Researcher: The site on 2-amino-thiazoline-4-carboxylic acid hydrolase poses a mixed problem. It is mostly helical, and isoleucines, leucines and valines sit among glutamates and arginines. A binder has to cover the oily side chains without stranding the charged ones. Here are the chains, each numbered from its first residue.
Target: MSDNNELGILARRKIEAEIIKPIYEILVREIGKARAQAVIGEAIEQAAIDAGKEFARKEPNGTDVKSFIALQYLWEKDNALDVKVIDADDKQYNYNVTRCRYAEMYHEMGLGEIGHLLSCARDEKFIVGYAPDVELTRTTTIMQGGACCDFRYRTKKEDV
Starting binder, 64 residues: SDEWFDEVWEEFREFAKEFFSDKPNIDEEYYYDINKLFSVIIRRFKRIIKENDDDEDMEEDEEE

The two are predicted to dock like this:
Amino acid sequence: MSDNNELGILARRKIEAEIIKPIYEILVREIGKARAQAVIGEAIEQAAIDAGKEFARKEPNGTDVKSFIALQYLWEKDNALDVKVIDADDKQYNYNVTRCRYAEMYHEMGLGEIGHLLSCARDEKFIVGYAPDVELTRTTTIMQGGACCDFRYRTKKEDV
Amino acid sequence: SDEWFDEVWEEFREFAKEFFSDKPNIDEEYYYDINKLFSVIIRRFKRIIKENDDDEDMEEDEEE
């Protein structure tokens, strides 16, 4: 019986944001906005690396692009993302996000200015912890005003 | 000082305890992950405050 994943990632980010908001406001009061954002951002990136390592420990046969693809439903749960998959195989996972409920949620909470720190920054670090031989390239996000998020995951290899 | 910082952080912890008292569906594993996140925030904030205090004290003690 497993149902400890009934909270999707969107719900988890909301809970975290509800607590982080008053903490951020106190940090802005005490050390200013720029330093407050640096503190939050560094903490989120560390948490994302640690979460990646935790998920990796649960993989019985190690991690790669295929095992990572199998996890993405957690981020999409509760219709959190509209996703258009371009390529998905054992070496790459390329998709575009065309609607991001995380961005809508942060805006509704008054956290639009740090939404990128609370969610998008995690993507780049989660994969570092989860599958260090997989890299993410992303050049735009809806959170920061782009038309989509262009996720490009691939297994690292030496290029010529 | 240390006492002021301890009071601010106790404010955070009291808020978090009350906040989670209304969330019966959060399991202990996820609650633990949230506490790890807050611990990192605390450590970074404390470092910034300490650096500012030390820098101001050192400037006053410098005799050249």

Modeller: Both the structures and the verdicts on binding here come from computation; nothing has been measured. The starting binder has no confidently predicted pose, so its contacts are unknown. It is the first template, and each round is compared with the template of the moment.

Researcher: The first round pairs Ile34Asn with Phe38Ile, both on the binder's second helix. What happens?

Modeller: What the old Ile34 and Phe38 touch can't be said without a reliable pose. The double edit is predicted to bind worse, so the template stays. The variant has no trustworthy pose either, so contacts can't explain the drop or divide the blame.

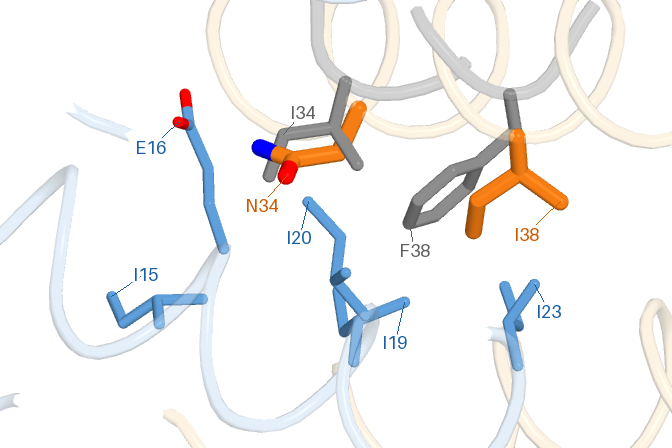
Ile34Asn and Phe38Ile, with target residues Ile15, Glu16, Ile19, Ile20 and Ile23. The close-ups each come from a single predicted structure, whose polar contacts are dashed; the text counts only contacts that most of the models share.

Researcher: Next come Ile41Leu and Arg44Met, further along the same helix. One is a subtle reshaping; the other removes a positive charge.

Modeller: The old contacts are again unknown. This pair, too, is predicted to bind worse and is dropped. With no dependable pose before or after, the cause stays open.

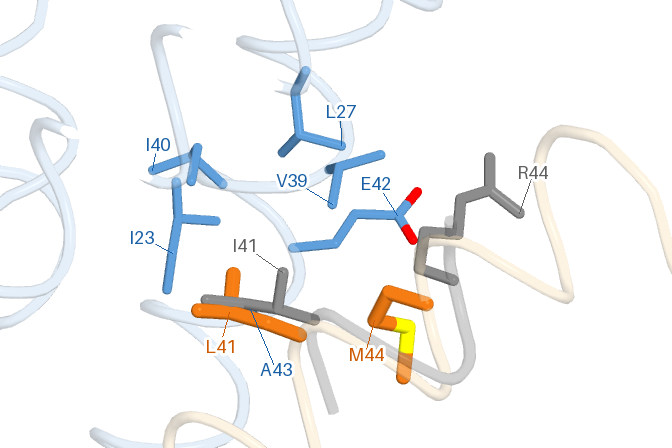
Ile41Leu and Arg44Met, with target residues Ile23, Leu27, Val39, Ile40, Glu42 and Ala43.

Researcher: Then Glu29Asp with Leu37Phe: a shorter acid near the start of helix 2, and an aromatic ring in its middle.

Modeller: Neither original residue has a known contact. The prediction is for worse binding, and the template is unchanged. Once more there is no clear pose to supply a reason.

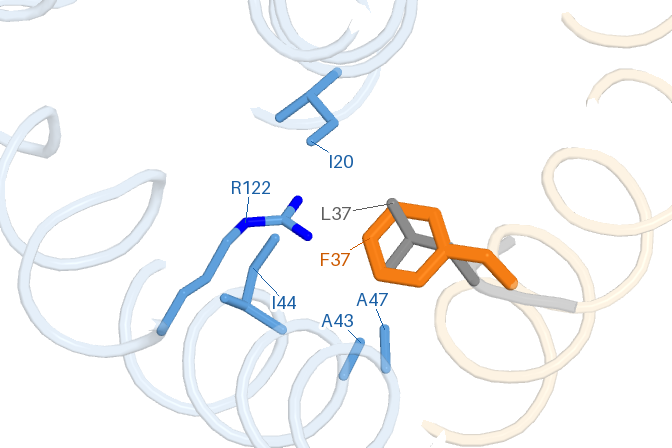
Leu37Phe, with target residues Ile20, Ala43, Ile44, Ala47 and Arg122.

Researcher: Now Phe15Glu on helix 1 with Arg44Ala on helix 2. An oily ring becomes an acid, and a long cation becomes a methyl group.

Modeller: The old contacts are still unknown, but the pair is predicted to bind far better and becomes the template. It also brings a confident pose: the binder's Glu15 rests against the target's Pro22, and Ala44 sits on Val39 and Glu42. A small residue at 44 may allow a closer approach there, but the two edits came together, so neither can be credited alone.

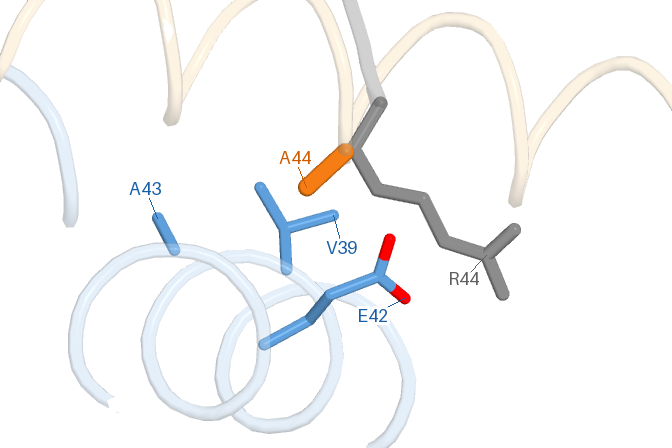
Arg44Ala, with target residues Val39, Glu42 and Ala43.

Researcher: With contacts to read, what about Glu15Ala plus Tyr30Trp? What does Tyr30 do?

Modeller: The binder's Tyr30 hydrogen-bonds to the target's Asn5 and Arg12 and touches Leu7 and Arg12, while Glu15 touches Pro22. The double edit is predicted to bind worse and is not kept. Ala15 still meets Pro22, but Trp30 loses both hydrogen bonds and the Leu7 contact, lying on Arg12 and Ile15 instead. Contacts from Ile34 to Glu16 and from Asn52 to Arg35 go too. The bulkier ring may fit poorly, though the pairing leaves that unproven.

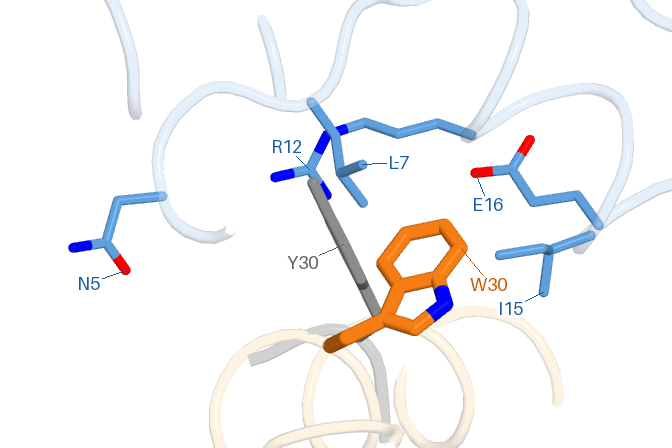
Tyr30Trp, with target residues Asn5, Leu7, Arg12, Ile15 and Glu16.

Researcher: Phe12Tyr and Phe38Trp keep both side chains aromatic. Is that enough?

Modeller: The binder's Phe12 packs against the target's Ile23, Ile26 and Leu27, and Phe38 against Ile19 and Ile23. The altered design is predicted to bind far worse, and its pose is no longer confident, so the template stands. All those target side chains are oily, so Tyr's added hydroxyl or Trp's added bulk could be unwelcome. The round can't say which.

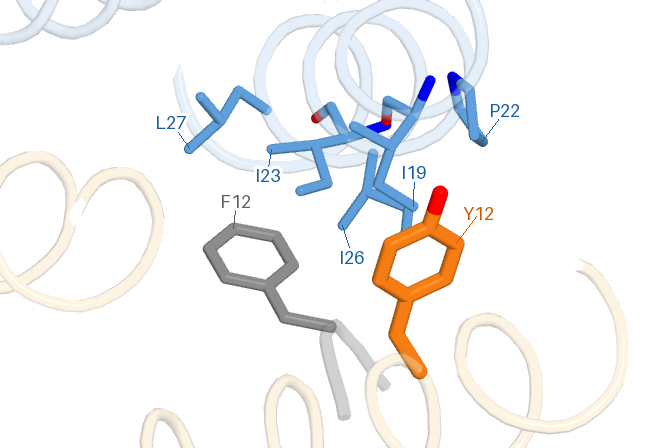
Phe12Tyr, laid onto the template's pose, with target residues Ile19, Pro22, Ile23, Ile26 and Leu27.

Researcher: Trp4Phe with Glu15Val, then. Trp4 is near the start of helix 1.

Modeller: The binder's Trp4 hydrogen-bonds to the target's Glu30 and packs on Glu30 and Ile31; Glu15 meets Pro22. Predicted binding is about the same, so the template is retained. Phe4 keeps the packing without the hydrogen bond, and Val15 still covers Pro22. Preserved packing probably explains the small effect.

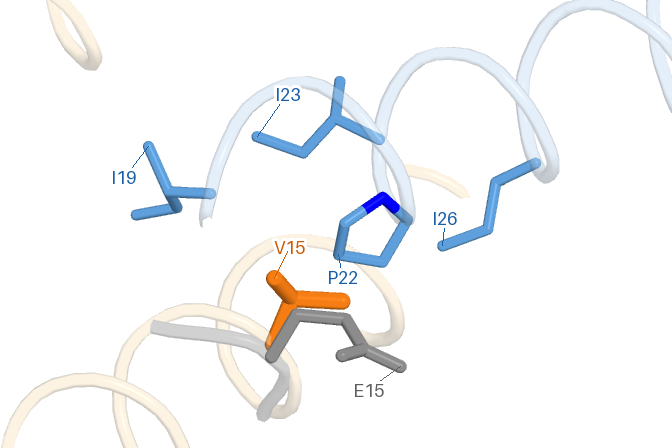
Glu15Val, with target residues Ile19, Pro22, Ile23 and Ile26.

Researcher: Tyr30Ile stands alone. It gives up the hydrogen bonds to Asn5 and Arg12 as well as the ring on Leu7 and Arg12. Does that cost anything?

Modeller: No: the edit is predicted to bind better, and Ile30 is carried forward. It packs on the target's Leu7 and Ile15. A compact, oily side chain apparently suits those two oily neighbors better than a polar ring does, even with two hydrogen bonds lost.

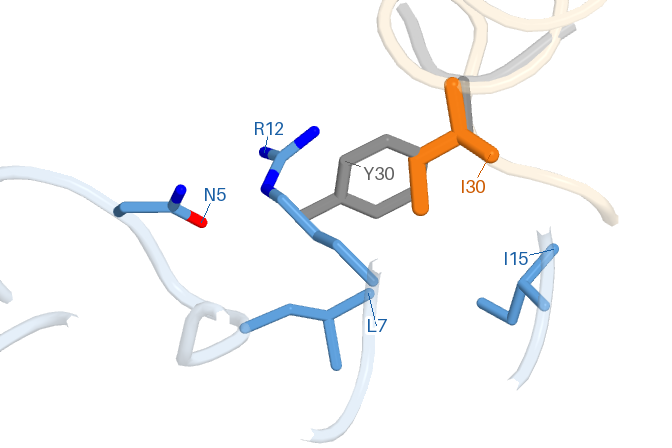
Tyr30Ile, with target residues Asn5, Leu7, Arg12 and Ile15.

Researcher: Glu11Lys and Glu15His alter the charge on helix 1. What does Glu11 face?

Modeller: The binder's Glu11 packs on the target's Ile26 and forms a salt bridge with Arg29, though it also lies near the like-charged Glu30. Glu15 touches Pro22. Together the edits are predicted to bind far worse, and neither is kept. Lys11 now pairs with Glu30 but crowds Arg29 with a second positive charge. His15 gains contacts with Ile19 and Ile23 and a hydrogen bond to Ile19's backbone, so added contacts don't rescue the design. The clash of charges at Arg29 is a plausible culprit, not an isolated one.

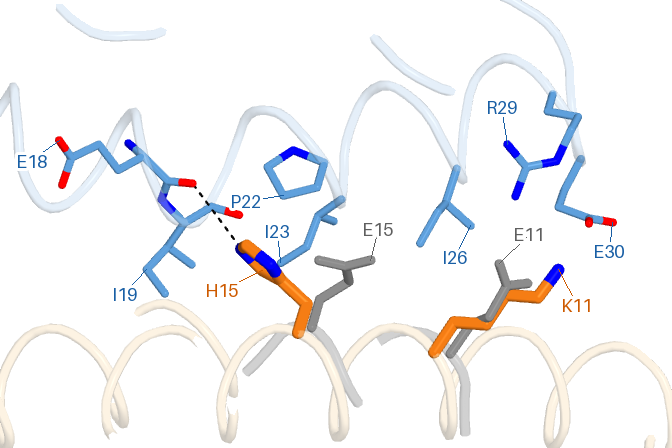
Glu11Lys and Glu15His, with target residues Glu18, Ile19, Pro22, Ile23, Ile26, Arg29 and Glu30.

Researcher: A single edit now: Val8Tyr, where Val8 packs on the target's Glu30.

Modeller: It is predicted to bind far worse, with the confident pose gone; Val8 stays. Tyr is much larger than Val, so the likeliest reason is lack of room between the helices.

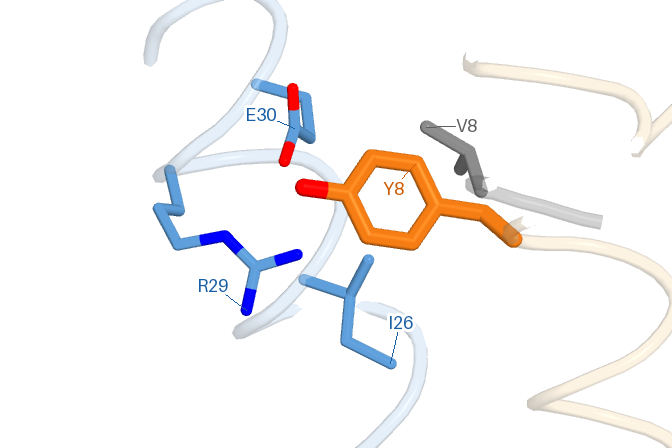
Val8Tyr, laid onto the template's pose, with target residues Ile26, Arg29 and Glu30.

Researcher: Phe12Ile with Arg47Asn swaps an aromatic for a branched chain, and a cation for a neutral amide.

Modeller: Phe12 covers the target's Ile23, Ile26 and Leu27, while Arg47 packs on Glu42 and forms a salt bridge with it. The predictions barely separate this variant from the template, which remains. Ile12 keeps Ile23 and Ile26 but not Leu27, Asn47 keeps a hydrogen bond to Glu42, and the binder's Ile41 gains Ile23. Those partial replacements may balance the losses.

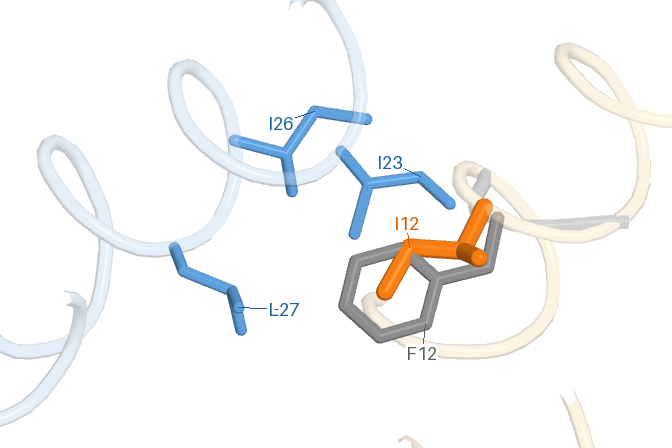
Phe12Ile, with target residues Ile23, Ile26 and Leu27.

Researcher: Phe45His, alone, on helix 2. Phe45 packs on the target's Leu27, Ile31 and Val39.

Modeller: The result is predicted to bind far worse, without a confident pose, so Phe45 remains. Histidine is aromatic but polar, which probably suits three oily neighbors badly.

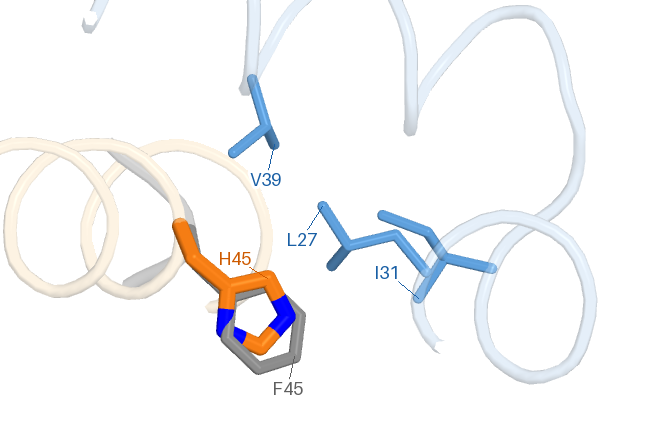
Phe45His, with target residues Leu27, Ile31 and Val39.

Researcher: Trp4Asn and Phe12Val trim helix 1 in two places. Trp4 bonds to Glu30 and packs on Ile31; Phe12 packs on Ile23, Ile26 and Leu27.

Modeller: This pair is predicted to bind far worse and goes no further. Asn4 has only a marginal touch on Glu30 and Ile31. Val12 still reaches Ile23 and Ile26, and the salt bridge from the binder's Glu29 to the target's Arg12 disappears. Losing the large ring at position 4 looks the likelier cause, since Ile12 was tolerated, but this is an inference.

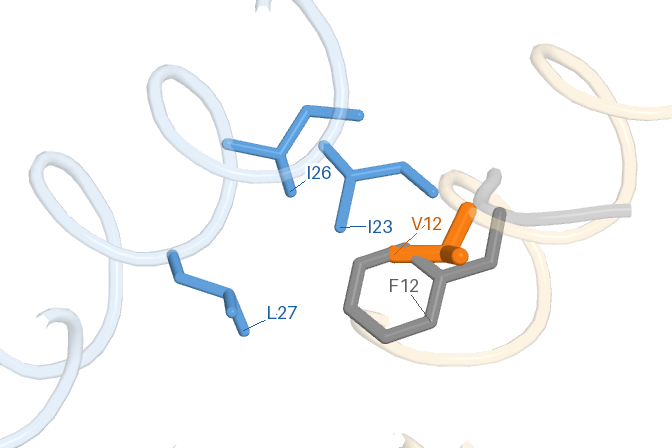
Phe12Val, with target residues Ile23, Ile26 and Leu27.

Researcher: Glu11Met removes the salt bridge to Arg29 and the nearness to Glu30 together. Only Ile26 is left to touch.

Modeller: Predicted binding hardly changes, and the template keeps Glu11. Met11 does still pack on Ile26. Losing one favorable and one unfavorable charge contact may roughly cancel out.

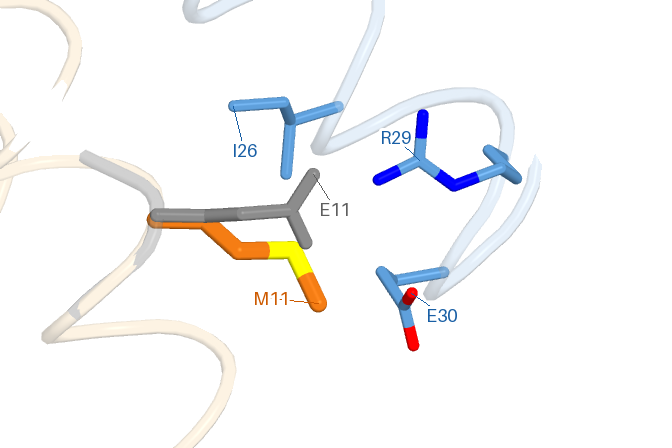
Glu11Met, with target residues Ile26, Arg29 and Glu30.

Researcher: Next, Glu29Trp with Ile41Phe. Glu29 holds a salt bridge to the target's Arg12, and Ile41 packs on Ala43.

Modeller: The two are predicted to bind far worse, so both are rejected. Trp29 lies on Arg12 without the salt bridge. Phe41 reaches more of the target, namely Ile20, Ile40 and Ala43, yet Phe45 loses Val39 and Arg47 loses its packing on Glu42. The larger ring at 41 may push neighbors out of place, but Trp29 could share the blame.

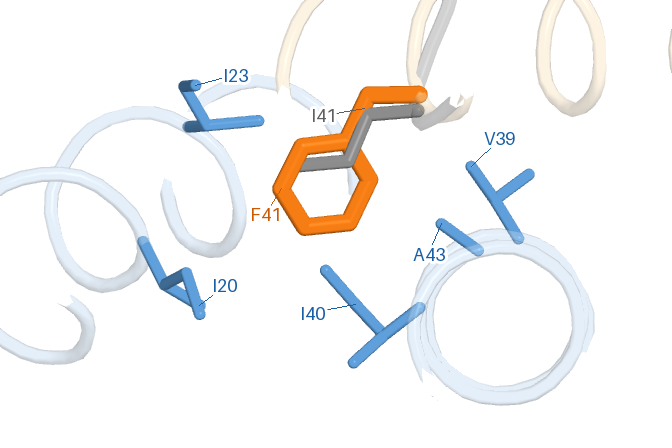
Ile41Phe, with target residues Ile20, Ile23, Val39, Ile40 and Ala43.

Researcher: Phe12Leu with Lys23Asn: does the loop matter? Lys23 forms a salt bridge with the target's Glu18, and Phe12 still covers Ile23, Ile26 and Leu27.

Modeller: The variant is predicted to bind about as well as the template, which is kept. Leu12 holds Ile23 and Ile26, while Asn23 has no steady contact. Phe19 loses Glu18, but Glu15 gains Ile26 and Ile41 gains Ile23. The new oily contacts may offset the lost salt bridge.

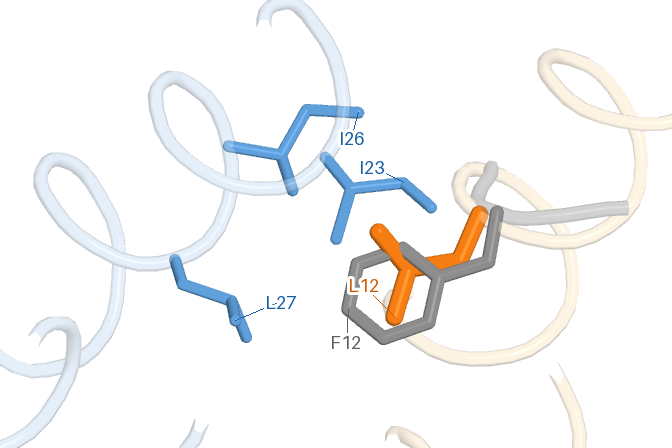
Phe12Leu, with target residues Ile23, Ile26 and Leu27.

Researcher: Phe12Leu returns, this time with Val40Leu. Val40 packs on the target's Ala43.

Modeller: This combination is predicted to bind better, and both edits enter the template. Leu12 again keeps Ile23 and Ile26. Leu40 extends from Ala43 to Gln46 and Ala47, Leu37 gains Ala43 and Ile44, and Glu15 gains Ile26. Leu40's longer reach is a reasonable explanation, though Val40Leu is never tested alone.

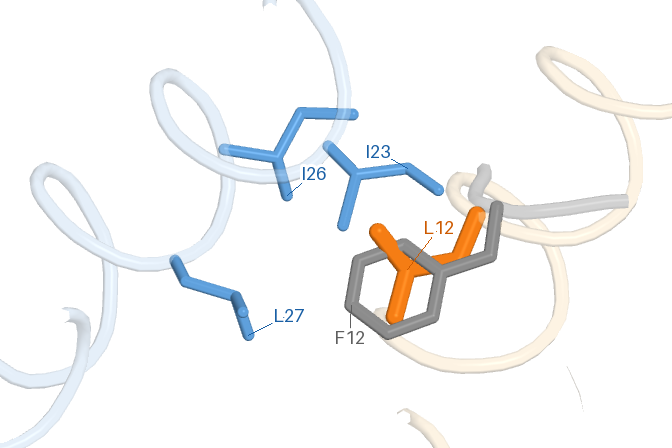
Phe12Leu, paired with Val40Leu, with target residues Ile23, Ile26 and Leu27.

Researcher: Glu11Phe and Ala44His both add a ring. Glu11 touches Ile26, bridges to Arg29 and lies near Glu30; Ala44 packs on Val39 and Glu42.

Modeller: They are predicted to bind far worse, and the confident pose is lost, so the template is untouched. Both new side chains are bulky rings, and crowding is the simplest guess, at one position or both.

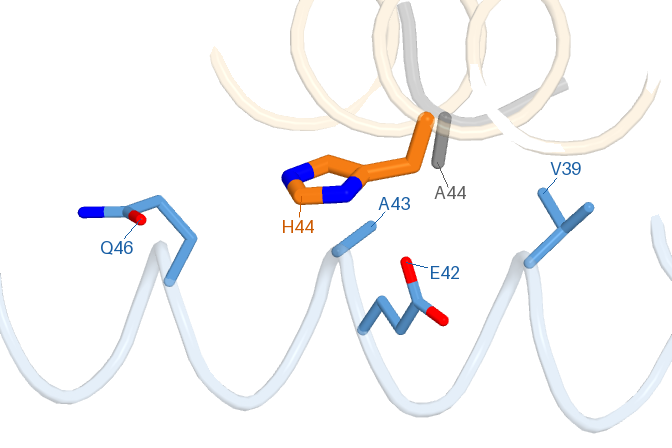
Ala44His, with target residues Val39, Glu42, Ala43 and Gln46.

Researcher: And Phe19Tyr, alone? Phe19 packs on the target's Glu18 and Ile19.

Modeller: It is predicted to bind worse, so Phe19 stays. Tyr19 keeps both contacts, adds Ile15 and hydrogen-bonds to Glu18. Meanwhile Lys23 loses its salt bridge to Glu18, and Ile41 loses Ile23. The new hydrogen bond perhaps comes at the expense of that salt bridge.

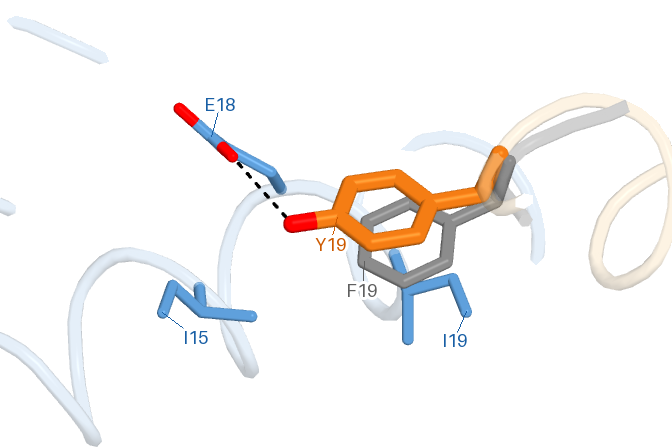
Phe19Tyr, with target residues Ile15, Glu18 and Ile19.

Researcher: Which design is the overall best?

Modeller: The template from the Phe12Leu and Val40Leu round, which also carries Phe15Glu, Arg44Ala and Tyr30Ile. It is predicted to bind far better than the starting binder.
Final binder: SDEWFDEVWEELREEAKEFFSDKPNIDEEIYYDINKLFSLIIRAFKRIIKENDDDEDMEEDEEE

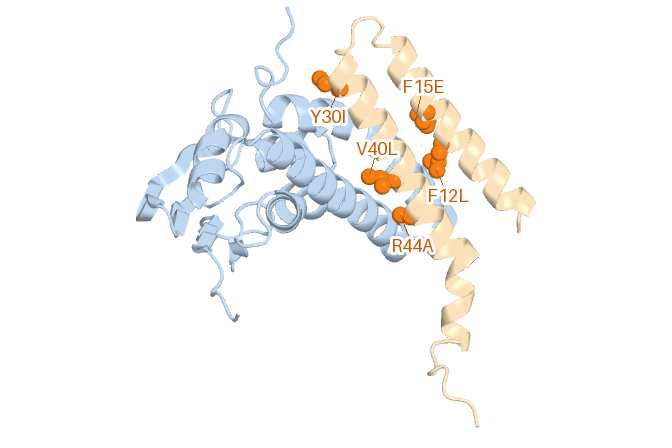
The whole final complex, target pale blue and binder pale orange, with the side chains changed from the start as orange spheres.

Researcher: What, then, does this target want from a binder?

Modeller: The predictions favor two helices with oily faces and a few well-placed charges. On helix 1, position 4 favors a large aromatic near Glu30 and Ile31, and position 8 a small Val. Position 12 accepts Leu or Ile against Ile23 and Ile26. Position 19 favors Phe over Tyr. On helix 2, Ile30 suits Leu7 and Ile15, Leu40 reaches Ala43, Gln46 and Ala47, and Phe45 covers Leu27, Ile31 and Val39. Ala44 fits beside Val39 and Glu42.

Researcher: And the charges?

Modeller: Glu11 can pair with Arg29, but Met does about as well, so the salt bridge seems dispensable; Lys there is suspect. Glu15 isn't clearly needed as an acid, since Val is tolerated alongside Trp4Phe. Glu29 and Asp33 both pair with Arg12, though neither is tested alone. What the predictions most clearly disfavor is Tyr at 8 and His at 45, both single edits. Bulky rings at 11, 41 or 44 also look risky, but those edits came in pairs. And a new hydrogen bond or extra contact doesn't guarantee better predicted binding: Tyr19 gains both and still falls behind.